# An antibody Fv against an IscR family regulator, mutation by mutation

The target, a DNA-binding IscR family transcriptional regulator from Bacillales: MISSKFSVAIHILSLIDVHDGKITSERIAGSVNTNAVVIRRIMSLLSKAGLIESRPGVTGIKLVRPLSEITLYDVYHAVELPENNVLFTVHQNTNVKCLVGRNIQHALTQPLLDAQRELEQSLAKTSVADITGTIVSQG

The starting antibody Fv: VH: QVQLQESGPGLVKPSQTLSLTCSFSGFSSSTSYMEAGWIRQPSGKGLEWLAHIRARDKKYYNPSLKSRLTISKDTSKNQVSLKITSVTAADTAVYFCARLKGIFPIFASWGQGTLVTVSS VL: DIQMTQSTSSLSASVGDRVTITCRASQSILGYLNWYQQKPGKAVKLLIYWANILQSGVPSRFSGSGSGTDYTLTISSLQQEDFATYFCQQFLELPVTFGQGTKLEIK

Here is the predicted structure of the unmutated complex.
């Protein structure tokens, strides 16, 4: 019953698209099988990232842009990395009197940046519309 | 799909305010998409980013011109506008608007551009 | 600010050639790089985003590569319609900055 914020965010965006934004956080929570507080918290992250909005004088939730223009990495960044662009953190303040301790940060920096780059590129290849299209086709 | 068209004055006198409009068309009824940037290109030169605007009226300006730039949008008219105050001959350029892709400044679709000449 | 440098301003090639255009950033940009194509009188066209992801509708003869500070755009077999000016653009940080452009001309 535990789901990642990333997959739940894609579920939320898909529901908003399918229902033309005419859906409540309670109804979304029912579909995800979680509570509405969790859904509203993830929706707040999506709103902060500029992926959804609610507008004055308009009921419901609107997509800011078509799902075909939202990559899986846009969603991942919005809900997993909202405060920074760093996927991997390197521990700091190691013992510089130790050969390993004084060199580990430098030695890890490029391999970890490369790993993050591969993740970003992999997720950026798929749109949320691709996911929604798969769901609808399996109906 | 969503298409962009720039319009501008063609000719502007020095010290005046240059006003540009980017008109969006081709929206779907299920989504609203009014995120655009302005990029200019002086004759025979490279591209210079000026500003862009996001959904919640979040605005970003090139610091080198920030005091002279104002970007805004009018969702009722499907338009994004840019004003540049106190223009000089250095502001003579082709001005493009471009639609943003995702949450990063990736310019997916561009208008054809509009030439603005600053001359006495 | 991050400066983008395209050291070659003009490049001559023939139809069928393999062409490589280079772009260097003043600091590591982590693949936060796009390539654009500009032809006179036409809208600028996004070719590649995130250094190596081909935009929808762009021919597969275009590809991007690179990491850190050094990036390349490759056209595997040049076609008549590929003669244009090509710009790189970083989006790691504001201000967004572009390379000066590389004009690809018929030999």
């Amino acid at each position: 019953m535990i789901s990642s914020k990333f997959s739940v965010a894609i579920h939320i965006l898909s529901l908003i698209d399918v229902h033309d934004g005419k859906i409540t956080s309670e109804r979304i929570a029912g579909s995800v099988n979680t509570n509405a507080v969790v859904i509203r918290r993830i929706m707040s992250l999506l709103s902060k990232a500029g992926l959804i909005e609610s507008r004055p004088g308009v009921t419901g939730i609107k997509l800011v842009r078509p799902l075909s223009e939202i990559t899986l990495y846009d969603v991942y960044h919005a809900v997993e990395l909202p405060e920074n662009n760093v996927l991997f953190t390197v521990h700091q303040n190691t013992n510089v009197k130790c050969l390993v301790g004084r060199n580990i940060q430098h030695a890890l920096t490029q391999p970890l940046l490369d790993a993050q780059r591969e993740l970003e590129q992999s997720l950026a290849k798929t749109s949320v519309a691709d996911i929604t299209g798969t769901i609808v086709s399996q109906g | 799909q969503v298409q962009l068209q720039e319009s501008g004055p063609g000719l502007v006198k020095p010290s005046q305010t240059l006003s540009l409009t980017c008109s969006f068309s081709g929206f779907s009824s299920s989504t609203s998409y009014m995120e655009a940037g302005w990029i200019r290109q002086p004759s025979g030169k490279g591209l210079e980013w000026l500003a862009h605007i996001r959904a919640r009226d979040k605005k970003y300006y090139n610091p080198s011109l920030k005091s002279r730039l104002t970007i805004s949008k009018d969702t009722s008219k499907n338009q994004v506008s840019l004003k540049i105050t106190s223009v000089t001959a250095a502001d003579t350029a082709v001005y493009f608007c471009a639609r943003l892709k995702g949450i990063f400044p990736i310019f997916a679709s561009w208008g054809q551009g509009t030439l603005v000449t600053v001359s006495s | 600010d991050i400066q983008m440098t395209q050291s070659t301003s003009s490049l001559s090639a023939s139809v069928g050639d393999r062409v490589t255009i280079t772009c260097r950033a003043s600091q590591s940009i982590l693949g936060y790089l796009n390539w654009y194509q500009q032809k006179p009188g036409k809208a600028v066209k996004l070719l590649i985003y995130w250094a190596n992801i081909l935009q929808s509708g762009v021919p597969s003869r275009f590809s991007g590569s690179g990491s850190g500070t050094d990036y390349t755009l490759t056209i595997s077999s040049l076609q008549q319609e590929d003669f244009a000016t090509y710009f790189c653009q970083q989006f790691l940080e504001l201000p967004v900055t572009f390379g000066q452009g590389t004009k690809l001309e018929i030999k």

The site was largely helical. The heavy chain faced the target's V64–E69 loop and the nearby L51, Y73, D74 and H77, while the light chain lay along the target helix carrying L113 to K125. Numbering is sequential along each chain, not by an antibody scheme.

All structures, and all gains and losses in binding, were computed rather than measured. Each step mutated the baseline, the best design up to that point.

## CDR-H3 and its surroundings

In step 1, heavy-chain L100R and K101N likely made the Fv a looser binder than the baseline. Both original residues only grazed target E69, and the lysine also brushed target S68. The variant could not be placed reliably on the target, and such faint contacts did not explain why.

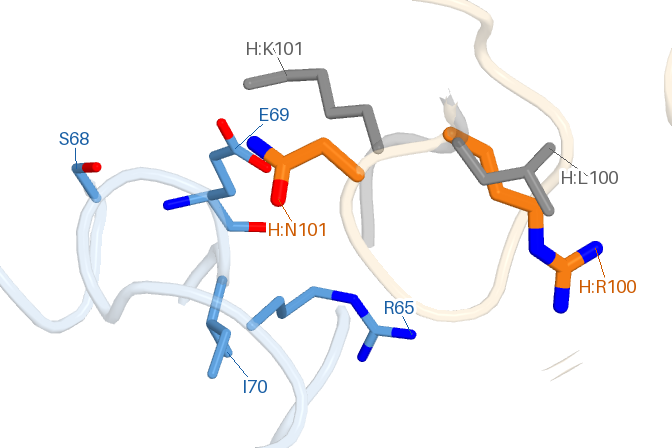
Heavy-chain L100R and K101N overlaid on the baseline pose, with old side chains gray, new ones orange, and target R65, S68, E69 and I70 blue. The close-ups each come from a single predicted structure, whose polar contacts are dashed; the text goes by what most predictions agree on, which may be fewer bonds.

Step 2 introduced heavy-chain T31I and R99Y, which undermined the predicted interaction. The threonine had rested against target L63, and the arginine had formed a salt bridge with target E69. No dependable complex emerged. Tyrosine cannot replace a positive charge, a plausible cost, although either mutation could have been responsible.

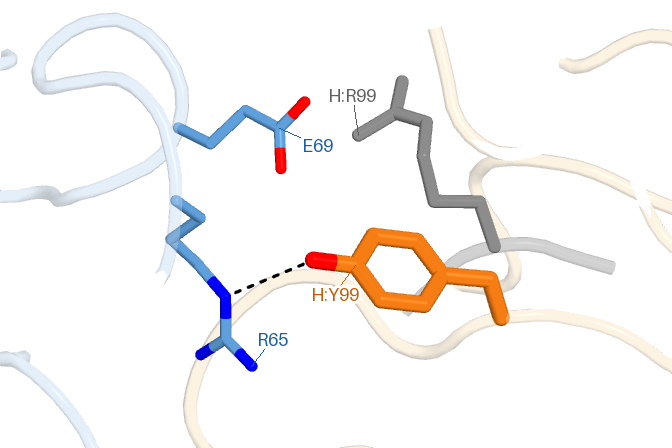
Heavy-chain R99Y beside target R65 and E69.

As far as modelled binding went, heavy-chain S30M with F104Y in step 3 was detrimental. The serine had hardly reached target D20, whereas the phenylalanine lay against target Y73 and H77. An added hydroxyl or the longer methionine may have fitted poorly, but the variant's position was too uncertain to tell.

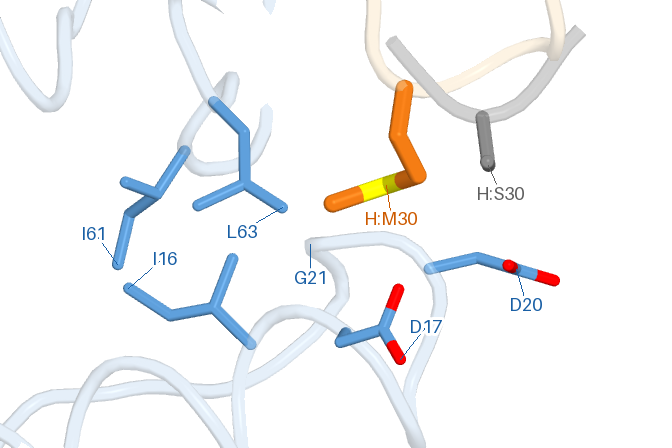
Heavy-chain S30M near target D17, D20 and L63.

## CDR-L2 and the base of CDR-H3

Step 4 paired heavy-chain L100H with light-chain W50V and was predicted to bind worse than the baseline. The leucine was peripheral, but the tryptophan had spread across target Y73, R117 and A124, with a backbone hydrogen bond to target Q121. The variant had no clear binding mode. A small valine probably could not cover that surface, though its effect was not isolated.

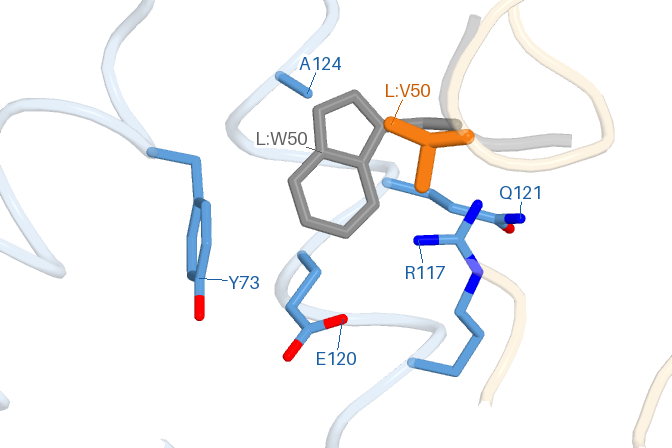
Light-chain W50V overlaid on the baseline pose, among target Y73, R117, Q121 and A124.

The step 5 variant, heavy-chain R99N with light-chain I53E, was expected to bind less strongly. It gave up the arginine that paired with target E69 and put a charge where isoleucine had packed against target Q121, A124 and K125. Burying a carboxylate is costly, so both mutations were suspect, and no trustworthy structure was available to separate them.

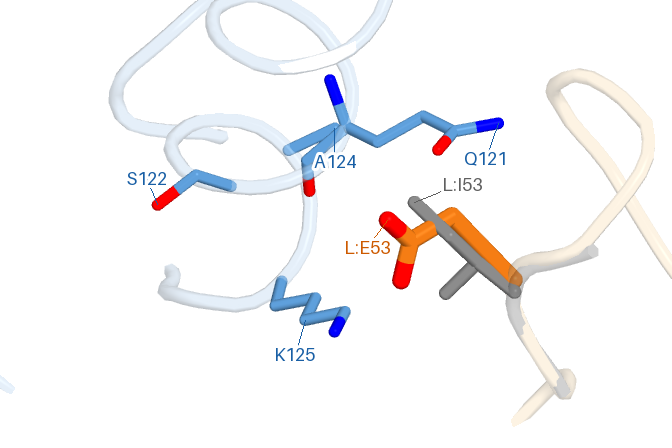
Light-chain I53E overlaid on the baseline pose, facing target Q121, A124 and K125.

For heavy-chain R99I and L100A in step 6, the computed effect on binding was unfavorable. Both original side chains had reached target E69, the arginine through its salt bridge and the leucine only marginally, and the new complex was again uncertain. Every replacement of heavy-chain R99 had fared poorly, suggesting that its charge mattered in the starting design, but each had come with a second mutation.

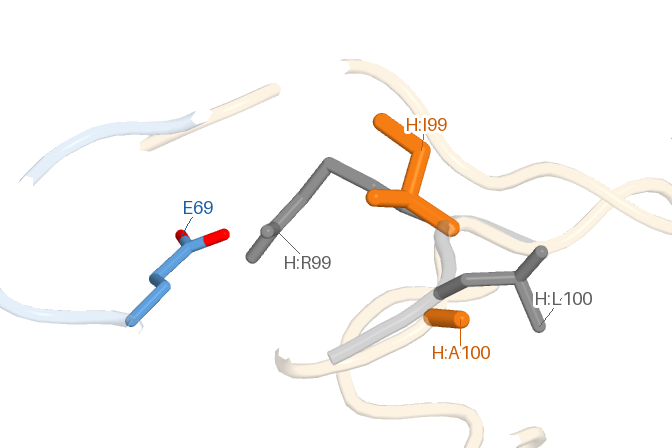
Heavy-chain R99I and L100A overlaid on the baseline pose, next to target E69.

## CDR-H2, CDR-L1 and the center of the site

Step 7 combined heavy-chain R56H with light-chain Y32R, which likely made the modelled Fv a tighter binder. The light-chain tyrosine had merely skimmed target Y73, N85 and E120. Arginine hydrogen-bonded to the first two and formed a salt bridge with the third, a natural role for a charged group with several donors.

The heavy-chain histidine bonded to the backbone of target S47, a residue its predecessor had also engaged, and heavy-chain Y33 gained packing against target V64. The contacts pointed to the light-chain arginine, but only the pair was tested. Both mutations entered the baseline.

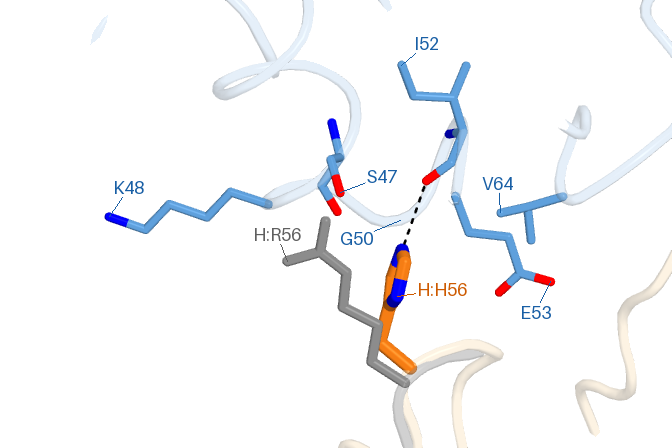
Heavy-chain R56H beside target S47, K48 and G50.

With heavy-chain I103V and light-chain N52D in step 8, the predicted interaction was undermined. Isoleucine had packed against target L51, D74 and H77; the shorter valine kept the first two but traded H77 for target A49. The aspartate made only glancing contact with target Q121, as asparagine had, and with K125. Poorer filling by valine was one possible cause.

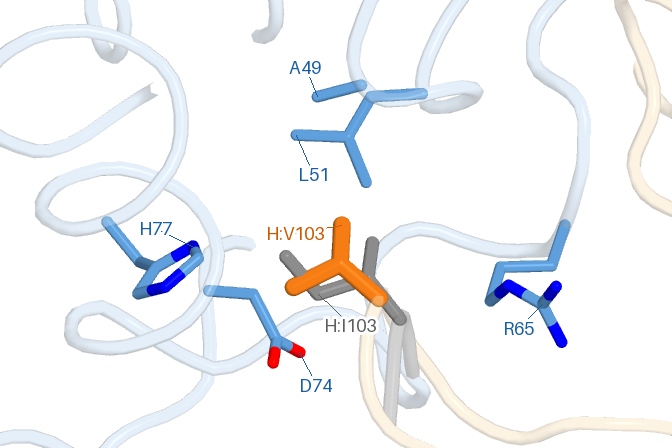
Heavy-chain I103V among target A49, L51, D74 and H77.

## The heavy-chain face

For predicted binding, heavy-chain Y33F and H56Q in step 9 were neutral. Phenylalanine kept the ring's packing against target R65 and P66 but lost V64, while glutamine, like histidine, hydrogen-bonded to target S47. The tyrosine hydroxyl seemed dispensable here. The baseline stayed unchanged, as it did after any tie.

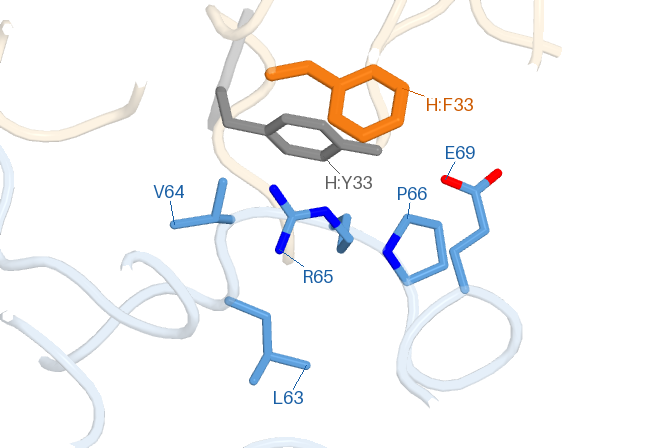
Heavy-chain Y33F against target V64, R65 and P66.

Versus the baseline, heavy-chain T31E with light-chain Y49F in step 10 was computed to bind about equally well. The threonine by now lay against target R65 and P66. Glutamate kept the proline contact but sat near the like-charged target E69, without evident net cost. Either light-chain ring only brushed target A124.

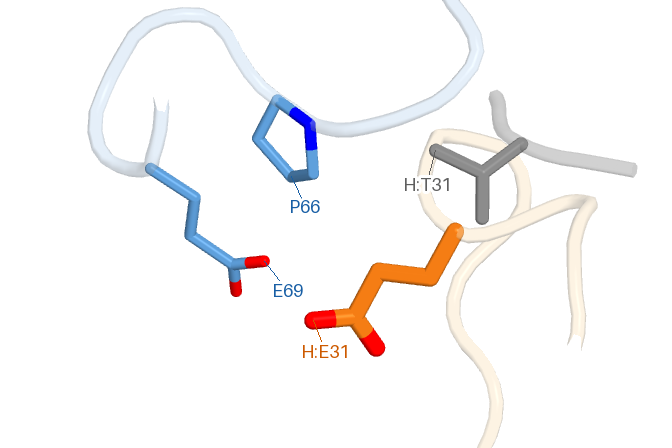
Heavy-chain T31E near target P66 and E69, with the baseline overlaid on the new pose.

The step 11 variant, heavy-chain K101R with F104W, was expected to bind about as strongly as the baseline. Where lysine had scarcely made contact, arginine bonded to the backbone of target S68 and leaned on E69. Tryptophan preserved the packing against target Y73 and H77 and added a hydrogen bond to D74. New hydrogen bonds often just replace bonds to water, which may be why they brought no gain.

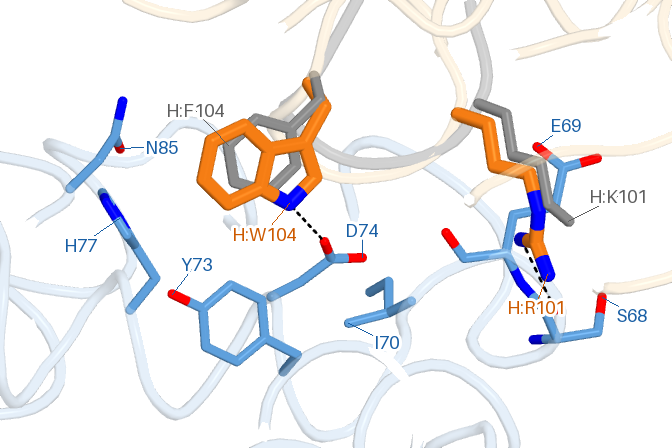
Heavy-chain K101R and F104W with target S68, E69, Y73, D74 and H77.

Step 12 made heavy-chain S32D and A55R, and the predicted effect was unfavorable. Serine had touched target K62, whereas aspartate found no lasting partner. Arginine retained alanine's contact with target V64 and formed a salt bridge to E53, but also approached the positive K62. That repulsion, or the lost serine contact, may have outweighed the new bridge.

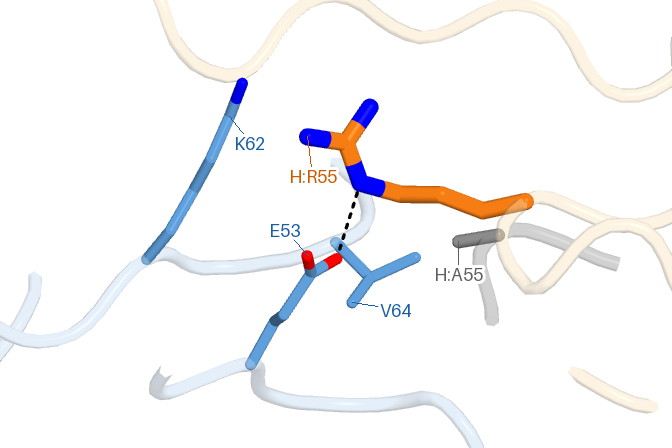
Heavy-chain A55R among target E53, K62 and V64.

## The light-chain edge near target N85 and L113

In step 13, light-chain L30I and L92F were predicted to make the Fv a tighter binder. In the baseline, light-chain L30 only skirted target L113, R117 and E120; isoleucine, which branches closer to the backbone, settled against target L113 and Q116. Phenylalanine turned a marginal contact with target N85 into packing and a backbone hydrogen bond. A closer fit at either position could have explained the gain, and both were carried forward.

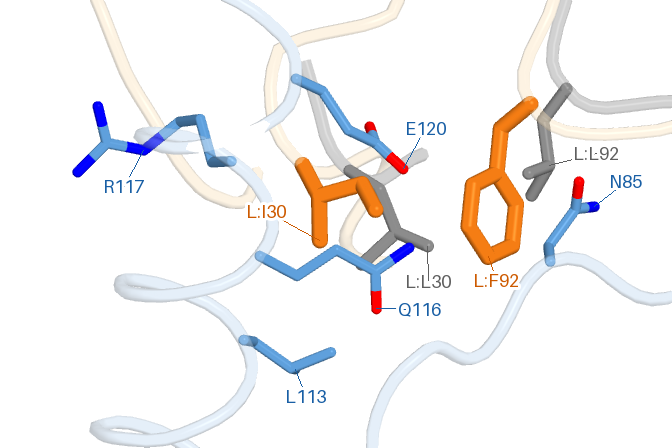
Light-chain L30I and L92F with target N85, L113 and Q116.

Light-chain I30Y and R32K, in step 14, undermined the modelled interaction. Tyrosine held target L113 but lost Q116. Lysine kept the salt bridge to target E120 but lost the hydrogen bond to N85, suggesting that charge alone did not replace arginine's broad, forked tip. Elsewhere, heavy-chain Y33 gained a hydrogen bond to target E69 and heavy-chain H56 met target G50, without making up the difference.

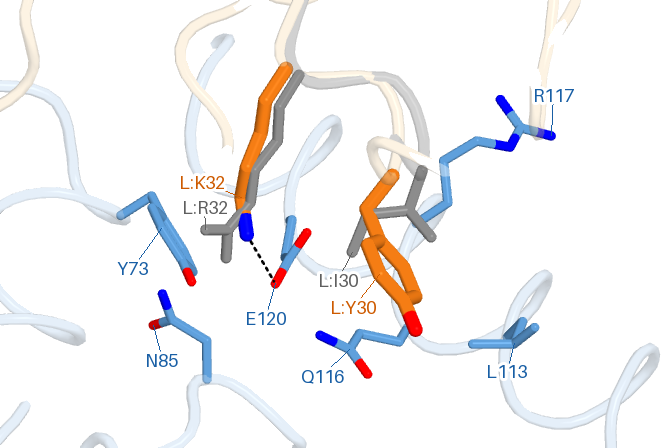
Light-chain I30Y and R32K with target N85, L113, Q116 and E120.

## Across the site, from target G50 to E120

As far as predicted binding went, heavy-chain R54Y with I103L in step 15 was beneficial. The arginine had sat close to target R65, so tyrosine, though it made no stable contact, plausibly relieved a repulsion. Leucine kept the packing against target L51 and D74 and the backbone hydrogen bond to D74, but let go of H77.

The neighbors shifted too. Heavy-chain H56 gained packing against target A49 and G50, while heavy-chain A55 left target V64, heavy-chain G102 lost its backbone bond to target R65, and heavy-chain R99 lost its bridge to target E69. That bridge was apparently not essential in this setting. Both mutations joined the baseline.

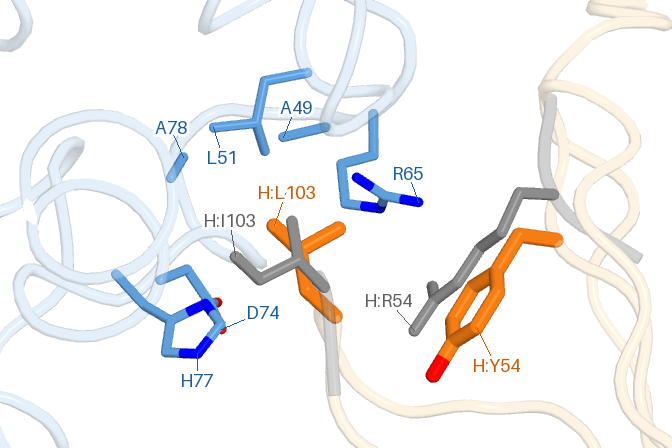
Heavy-chain R54Y and I103L with target L51, R65, D74 and H77.

Versus that baseline, heavy-chain H56V and G102Q in step 16 were computed to bind far worse. Histidine had covered target A49 and G50, and glycine had lain just within reach of target E69 and D74. The variant had no convincing placement. Valine may have been too short, or glutamine may have crowded a loop that relied on glycine's small size and flexibility.

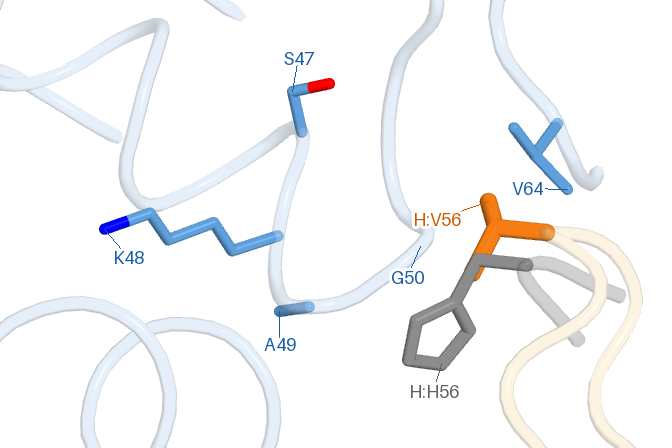
Heavy-chain H56V beside target S47, A49 and G50.

The step 17 variant, light-chain R32S with Y49F, was expected to bind far less strongly. Arginine had engaged target Y73, N85 and E120, whereas the tyrosine only grazed target A124. No reliable complex was obtained. Since light-chain Y49F had been tolerated in step 10, albeit in a different background, the short, uncharged serine was the likelier cause.

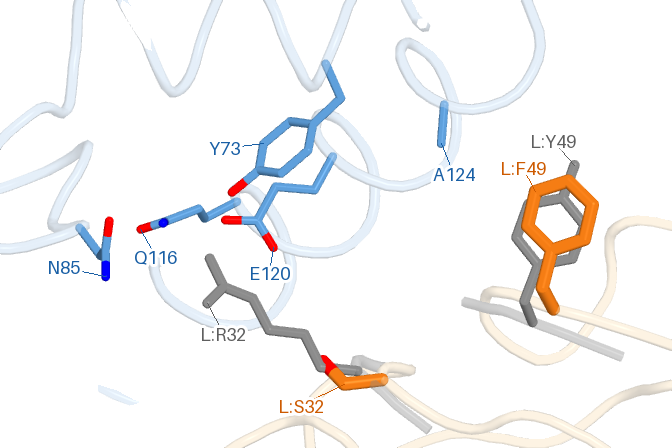
Light-chain R32S and Y49F with target Y73, N85, E120 and A124.

## The whole interface

The best design came from step 15 and was predicted to bind far better than the start, with a confidently modelled interface. It carried heavy-chain R54Y, R56H and I103L, and light-chain L30I, Y32R and L92F.

Its sequence: VH: QVQLQESGPGLVKPSQTLSLTCSFSGFSSSTSYMEAGWIRQPSGKGLEWLAHIYAHDKKYYNPSLKSRLTISKDTSKNQVSLKITSVTAADTAVYFCARLKGLFPIFASWGQGTLVTVSS VL: DIQMTQSTSSLSASVGDRVTITCRASQSIIGRLNWYQQKPGKAVKLLIYWANILQSGVPSRFSGSGSGTDYTLTISSLQQEDFATYFCQQFFELPVTFGQGTKLEIK

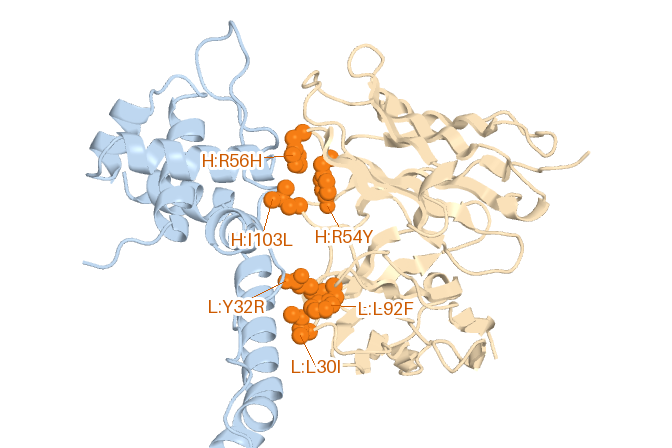
The final complex, with the target pale blue, the Fv pale orange and side chains that differ from the start as orange spheres.

On the light chain, the predictions favored arginine at 32 to link target Y73, N85 and E120. Around it they favored nonpolar packing along the target helix, from light-chain I30, W50 and I53, with light-chain F92 beside target N85.

On the heavy chain, they favored leucine at 103 against target L51 and D74, phenylalanine or tryptophan at 104 against target Y73 and H77, and histidine at 56 over target A49 and G50. An aromatic ring at heavy-chain 33 covered target R65 and P66, and heavy-chain E35, never varied, paired with that arginine.

With the caution that mutations always came in pairs, the predictions argued against positive charge beside target R65 or K62, against smaller side chains at light-chain 32 and 50 or heavy-chain 103, and against bulk at heavy-chain G102.